Client: My target is a bacterial HTH arsR-type domain-containing protein: MESVFHALAHPARRQALRYLARESLTAGDLAARFDAAAPTMSRHFSILKEADLIREERRGTSRVYSLNASLAEEVLASVMTLLAIEKDAPE

My starting design is a 67-residue minibinder: DELKEILKDLLEIFVGKRSRLSPDSVEEFLRRNNPRLGEKFARARAERGGKMSKEEIIAIAEEVFFQ

Predicted starting complex, target first:
């Protein structure tokens, strides 16, 4: 879980997840949605993949990324729990 | 504050992934994970008359988590 929060700490990585929530995209198509250099985006995608937030499928010469919806849901539940503990701590 | 921004983005991702988003499904998810949050969501939902757009669902969830 700590590696997932680190992966989510950068706004560009969260935006990539929002794009993938709508549809699966090749690495090139996803990178094209950003105004950053290709090596920078490749590093972001590697971080997301290492955290298991996105899955890579090889289709010939292309890499297709998709959102790991199950992990995204688990992380959301964890964040809600942490915030409830901090904000609404029982007496 | 970084955690709050992450929560907002995760809610949008969750909403975007679900093919059939409804206030019922969001409420069930919240109740399953924290009954008090589910109760807060249900109260806010009732105050708005039951029908909710995507934007309203997100806004209520943010209100529940950050208040």
């Amino acid at each position: 879980m700590e590696s997932v929060f680190h992966a989510l700490a950068h706004p560009a990585r969260r935006q990539a997840l929002r794009y993938l929530a709508r549809e699966s995209l090749t690495a090139g198509d996803l990178a094209a949605r950003f105004d950053a250099a290709a090596p920078t985006m490749s590093r972001h995608f590697s971080i997301l993949k290492e955290a298991d937030l996105i899955r890579e499928e090889r289709r010939g010469t292309s890499r297709v990324y998709s959102l790991n919806a199950s992990l995204a849901e688990e992380v959301l539940a964890s964040v809600m729990t942490l915030l409830a503990i901090e904000k609404d701590a029982p007496e | 504050d970084e955690l709050k921004e992450i929560l907002k983005d995760l809610l949008e991702i969750f909403v975007g992934k679900r093919s059939r988003l409804s206030p019922d499904s969001v409420e069930e998810f919240l109740r399953r994970n924290n009954p008090r949050l589910g109760e807060k969501f249900a109260r806010a939902r009732a105050e708005r008359g039951g029908k909710m757009s995507k934007e309203e669902i997100i806004a209520i969830a943010e209100e529940v988590f950050f208040q």

Where do they meet?

Consultant: Binder helix 1, helped by the other helices, covers a hydrophobic patch formed by the target's Val75, Leu76, Val79, Met80 and Leu83. The target's Arg14, Arg18 and Glu73 offer salt bridges alongside. All structures and outcomes here come from computed predictions, not from measurements.

Client: I need a binder at least as good as the start. Does the Leu10→Trp/Ile13→Met variant clear that bar?

Consultant: No, it is predicted to fall short. Binder Leu10 rests against target Val75, Leu76 and Val79, and binder Ile13 against target Leu17, Arg18 and Leu67. The variant cannot be placed reliably. Tryptophan may be too bulky, but either swap could be responsible.

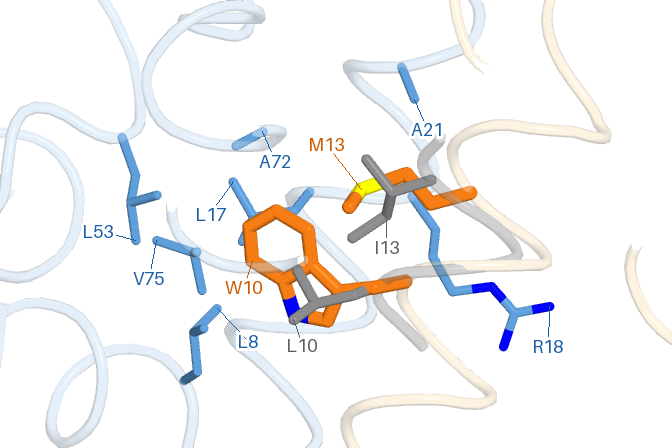
Leu10→Trp/Ile13→Met, with old side chains gray, new ones orange, and target residues including Leu17, Arg18 and Val75 blue. Here and below, any dashes link polar atoms that lie close in one sampled model; the description keeps to bonds found in a majority of the models.

Client: What does Leu30→His do to predicted affinity?

Consultant: Reduces it. Binder Leu30 touches target Met80, and a polar ring plausibly suits that greasy neighbor less well, though the variant's pose is uncertain.

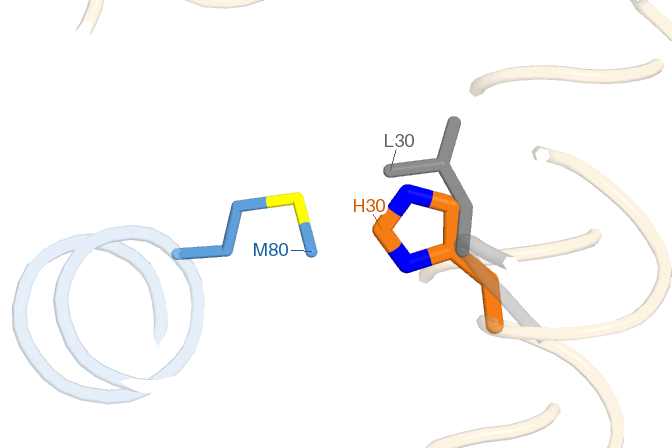
Leu30→His laid onto the earlier design's pose, beside target Met80.

Client: Judge the Arg36→Lys variant: does predicted binding drop?

Consultant: No, it holds steady. Both side chains are positive and only graze target Asp88. A tie is not carried forward, so the start remains the current lead.

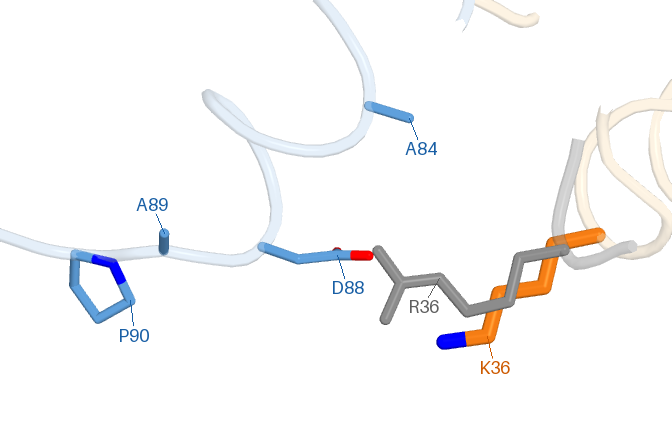
Arg36→Lys near target Ala84 and Asp88.

Client: Would Arg36→Asn bind less well than the current lead?

Consultant: No, it is expected to bind about as well. That suggests the arginine's brush with target Asp88 matters little, although this variant has no dependable pose.

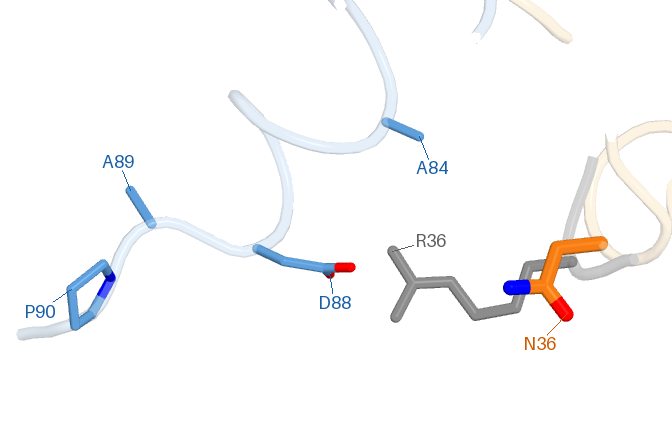
Arg36→Asn near target Ala84 and Asp88.

Client: How does Ile13→Val/Gly16→Tyr stack up against the current lead?

Consultant: Far ahead in predicted binding, and it becomes the current lead. The smaller valine keeps target Leu17 and Arg18 while trading Leu67 for Ala21. Where glycine hardly reaches target Ala21, tyrosine lies against both Ala21 and Arg22. Covering that surface with a ring may help, but the swaps share the credit.

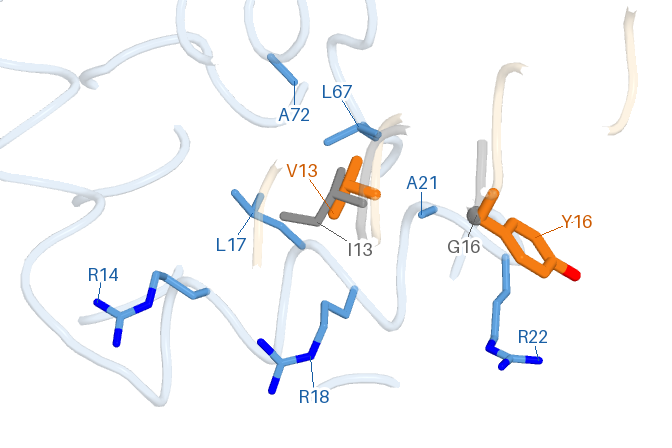
Ile13→Val/Gly16→Tyr with target Leu17, Arg18, Ala21 and Arg22.

Client: Does Ile6→Val/Asp9→Ser/Arg18→Leu/Arg36→Leu compromise binding?

Consultant: Yes, severely, by prediction. In the current lead, binder Ile6 meets target Leu8 and Arg14, binder Asp9 pairs with target Arg14 and Arg18, and binder Arg18 pairs with target Glu73. Losing those salt bridges may outweigh relieving the repulsion between binder Arg36 and target Lys87, but no trustworthy pose confirms it.

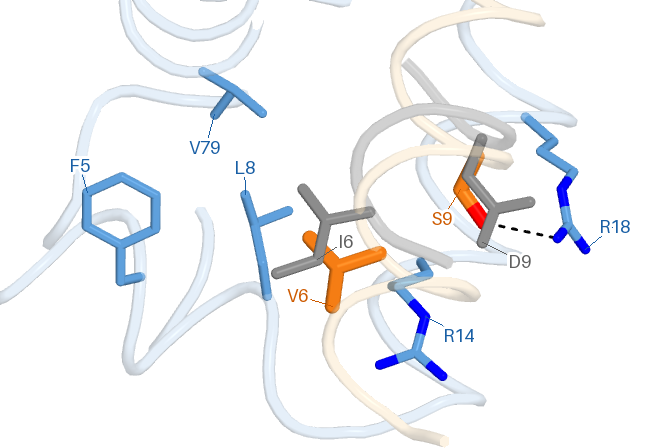
Ile6→Val/Asp9→Ser with target Leu8, Arg14 and Arg18.

Client: I need to match the current lead at least. Does Glu2→Asp/Glu5→Leu/Leu10→Phe/Arg18→Ile manage that?

Consultant: No, it is predicted to fall far short, with no reliable placement. The binder's Glu2 touches target Ala9, its Glu5 skims target Arg14, and its Leu10 nestles among target Leu8, Val75 and Leu76. Crowding by phenylalanine and loss of the bridge to target Glu73 are both possible causes.

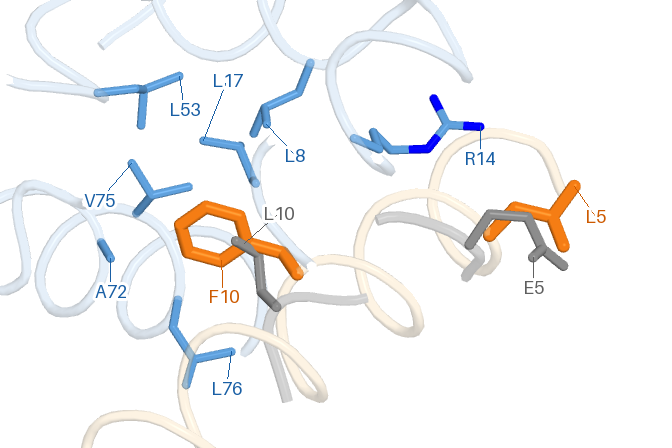
Leu10→Phe/Glu5→Leu with target Leu8, Arg14, Val75 and Leu76.

Client: What does Glu2→Leu/Phe29→Gln do to predicted affinity?

Consultant: Reduces it sharply. Binder Glu2 touches target Ala9, while binder Phe29 spans target Glu73, Leu76, Ala77 and Met80. Flexible, polar glutamine probably cannot replace that broad ring, though the swaps come together and the new pose is unresolved.

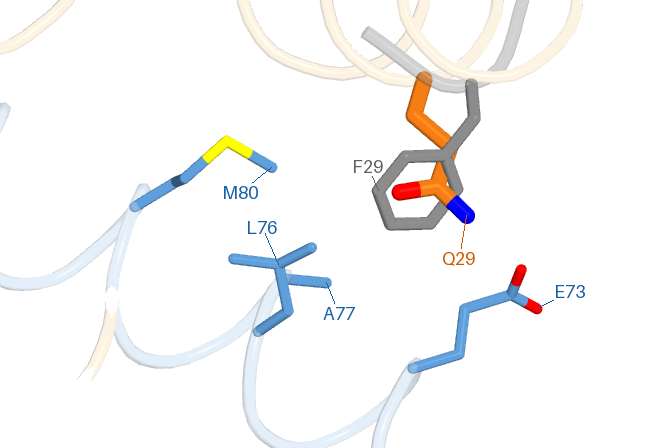
Phe29→Gln laid onto the earlier design's pose, with target Glu73, Leu76, Ala77 and Met80.

Client: Judge Leu7→Ala/Leu11→Phe/Tyr16→Asn/Phe66→Ala: does predicted binding drop?

Consultant: No, it holds steady. Binder Ala7 only skims target Val79 and Leu83, binder Asn16 loosens the hold on target Ala21 and Arg22, and binder Ala66 loses target Leu83. The new phenylalanine keeps target Leu76. Contacts gained elsewhere, such as binder Val13 with target Leu67, may compensate.

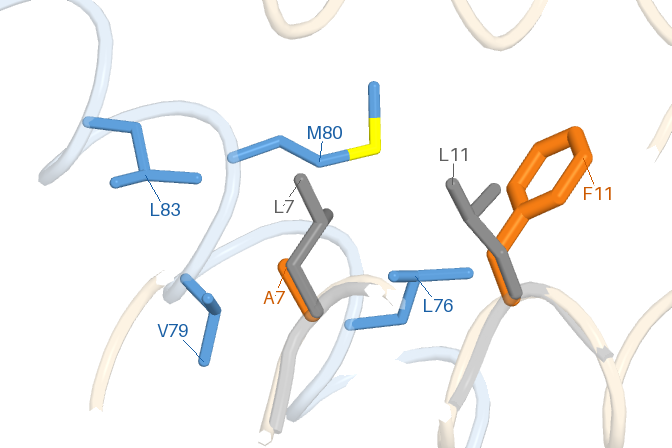
Leu7→Ala/Leu11→Phe with target Leu76, Val79 and Leu83.

Client: Would Lys17→Ser/Asn33→His bind less well than the current lead?

Consultant: No, about as well, as modelled. Serine keeps target Ala21 but gives up Leu67, which binder Val13 picks up. Histidine covers target Ala77 and Met80 as asparagine does.

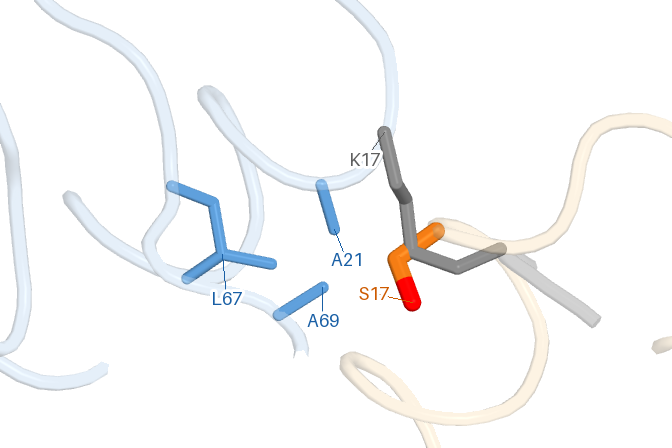
Lys17→Ser with target Ala21, Leu67 and Ala69.

Client: How does Phe65→Val stack up on predicted binding?

Consultant: Behind the current lead. Binder Phe65 lies across target Met80, Leu83 and Ala84, whereas valine scarcely reaches the first two. In this design, the shorter side chain seems to leave hydrophobic surface uncovered.

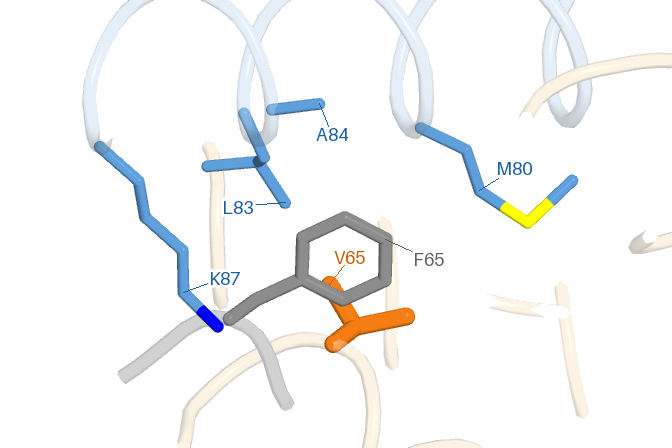
Phe65→Val with target Met80, Leu83 and Ala84.

Client: Does Phe14→Tyr/Lys17→Ser/Asn33→His/Leu37→Val compromise binding?

Consultant: No, it is a predicted improvement, and all four swaps carry forward. Tyrosine keeps the ring against target Glu73 and Leu76, valine loses a faint touch on target Met80, and binder Glu12 gains a salt bridge to target Arg22. That bridge also appears with Lys17→Ser/Asn33→His alone, which only ties, so the gain probably needs at least one of the other swaps.

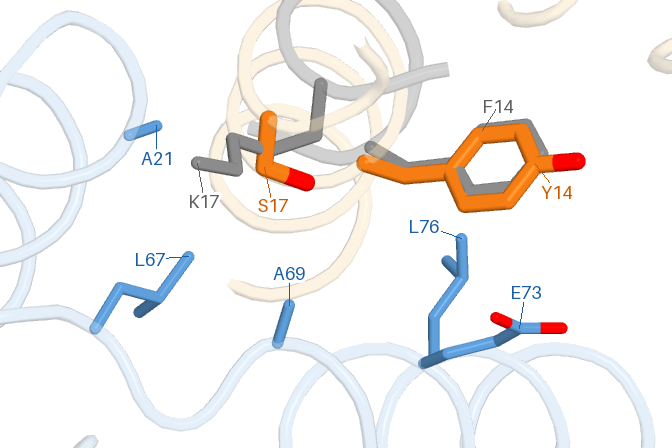
Phe14→Tyr/Lys17→Ser with target Ala21, Leu67, Glu73 and Leu76.

Client: My bar is still the current lead. Does Asp1→Ser clear it?

Consultant: Yes, it surpasses it in predicted binding and takes its place. Neither residue at the binder's tip stays in touch with the target, so contacts do not explain the gain.

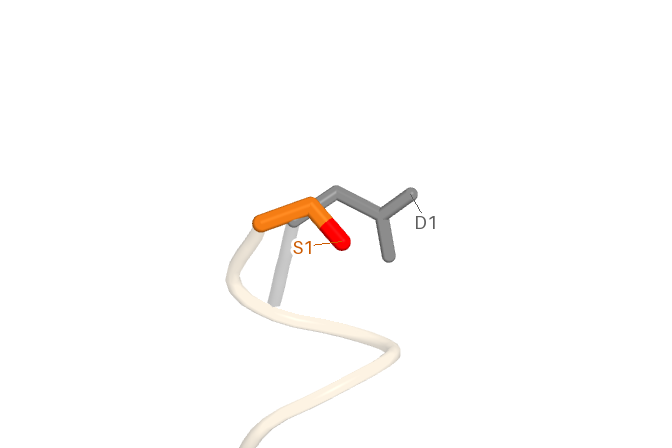
Asp1→Ser, with no target residue close enough to draw.

Client: What does Ser22→Thr/Ile58→Leu do to predicted affinity?

Consultant: Raises it, and both swaps are kept. These positions, in a binder loop and helix 4, make no lasting target contact before or after. Binder Tyr16 even loses target Ala21, so the cause is unclear.

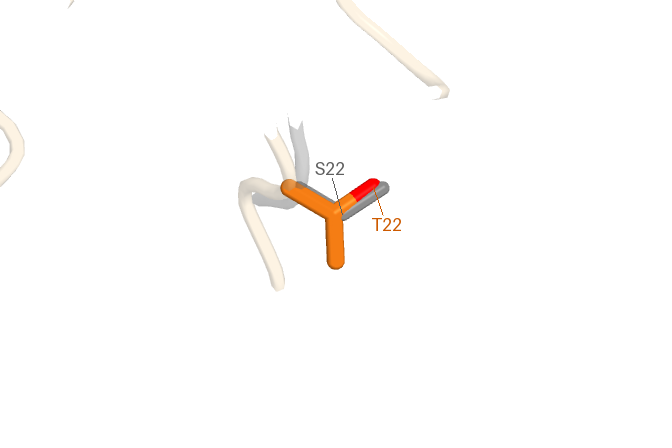
Ser22→Thr, with no target residue nearby.

Client: Judge Ser19→Pro/Glu62→Gln: does predicted binding drop?

Consultant: No, it climbs, making this the current lead. Neither position engages the target in either form. Proline might stiffen the loop after binder helix 1, but that is conjecture, and the helix 4 swap could matter too.

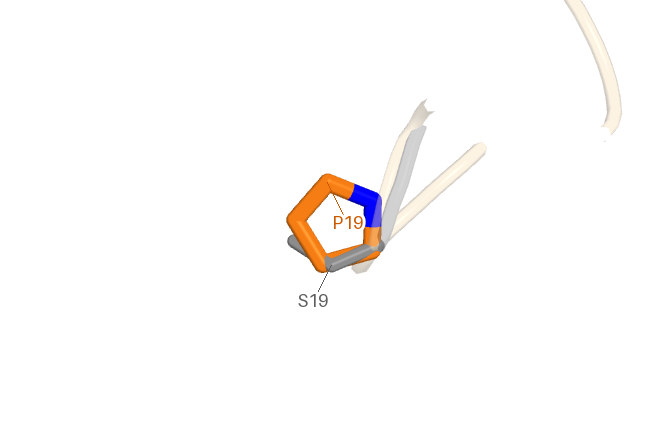
Ser19→Pro, with no target residue in drawing range.

Client: Would Arg18→Asp/Phe29→Tyr bind less well?

Consultant: No, about as well, by prediction. The binder loses its salt bridge to target Glu73, while tyrosine keeps the ring's packing and adds hydrogen bonds to the backbone of target Glu73 and Ala77. The effects may cancel, and the current lead stands.

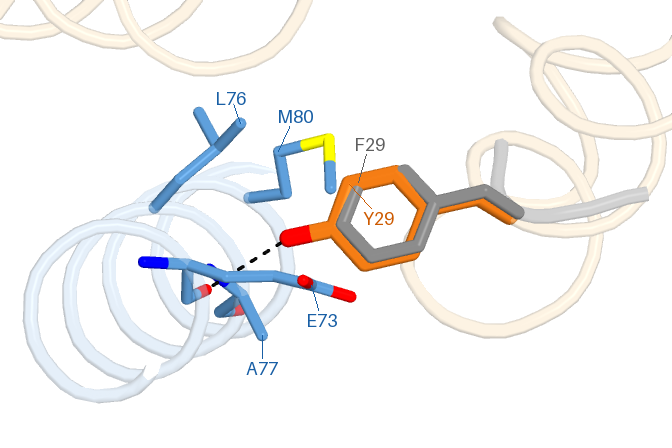
Phe29→Tyr with target Glu73, Leu76, Ala77 and Met80.

Client: How does Glu5→Tyr/Ile6→Val/Arg18→Glu/His33→Val stack up?

Consultant: Roughly level in predicted binding. Binder position 5 still skims target Arg14, and the valines preserve contacts with target Leu8, Arg14, Ala77 and Met80. Binder Glu18 puts a like charge beside target Glu73, so the former bridge seems either dispensable or compensated.

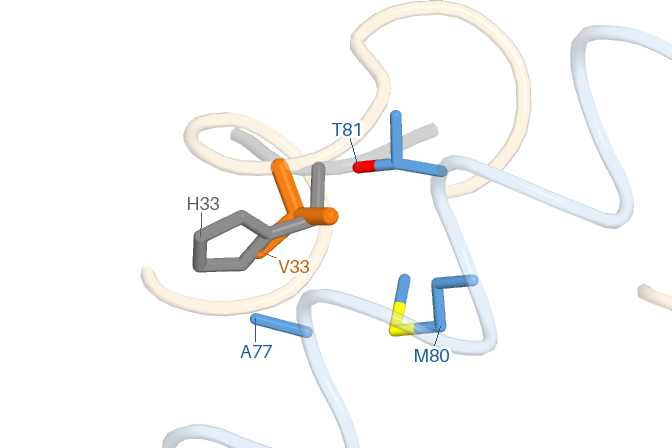
His33→Val with target Ala77, Met80 and Thr81.

Client: Does Arg45→Val compromise predicted binding?

Consultant: No, it matches the current lead. This position on binder helix 3 holds no target contact with either side chain.

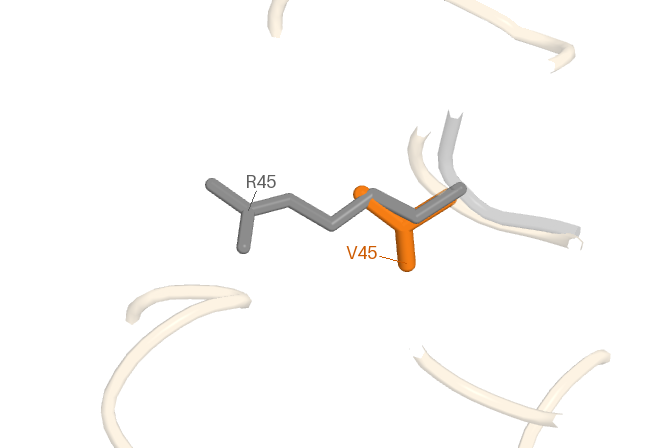
Arg45→Val, with no target residue close by.

Client: I want nothing weaker than the current lead. Does Leu7→Ala/Glu28→Arg/Ser53→Thr/Phe65→Val qualify?

Consultant: Yes, it is predicted to surpass it and is adopted. Alanine loosens contact with target Val79 and Leu83, valine keeps target Met80 but loses Leu83, and binder positions 28 and 53 stay off the interface. Meanwhile binder Leu3 and Lys4 gain target Leu82 and Leu83, respectively, and binder His33 gains a backbone hydrogen bond with target Thr81. Smaller side chains may let the helices settle differently, but Phe65→Val alone hurts an earlier lead, so context appears to matter.

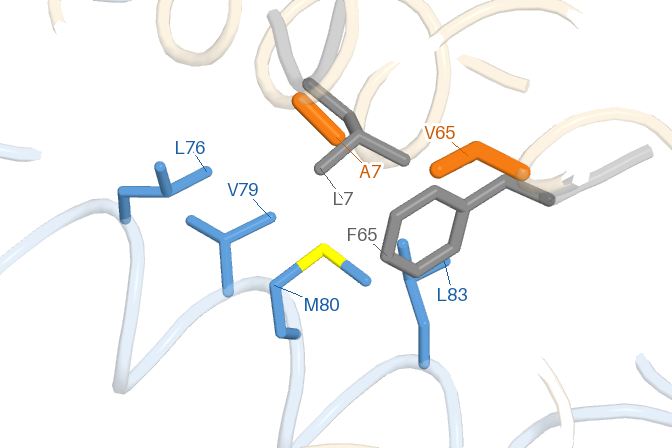
Leu7→Ala/Phe65→Val with target Leu76, Val79, Met80 and Leu83.

Client: Which design is best overall?

Consultant: That last variant, which has a confidently modelled interface and is predicted to bind far better than the start: SELKEIAKDLLEVYVYSRPRLTPDSVERFLRRHNPRVGEKFARARAERGGKMTKEEILAIAQEVVFQ

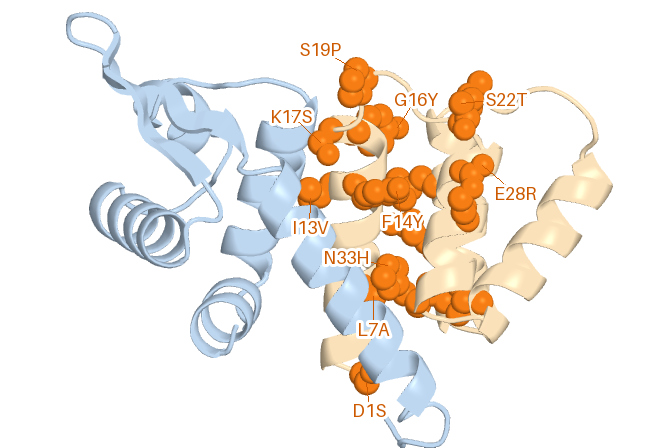
The final complex, with the target pale blue, the binder pale orange, and side chains that differ from the start as orange spheres.

Client: So what does this target want from a binder?

Consultant: The predictions favor a hydrophobic face on binder helix 1, with Leu3, Ile6, Leu10, Leu11 and a ring at 14 covering target Leu8 and the stretch from Val75 to Leu83. Beside it, they favor acidic side chains at binder positions 9 and 12, facing target Arg14, Arg18 and Arg22. The largest gain pairs a compact valine at binder position 13 with tyrosine at 16, around target Ala21, although the tyrosine is replaceable in one combination. On binder helix 2, they favor an aromatic ring at 29 over target Leu76, and leucine over histidine at 30.

They lean against bulky aromatics at binder position 10, removing the charge at 9, and glutamine at 29, though each warning comes from combined swaps. Binder positions 18, 33, 36 and 45 show more tolerance, while shrinking 65 depends on the surrounding design. Some predicted gains come from binder positions with no target contact, so those deserve attention too.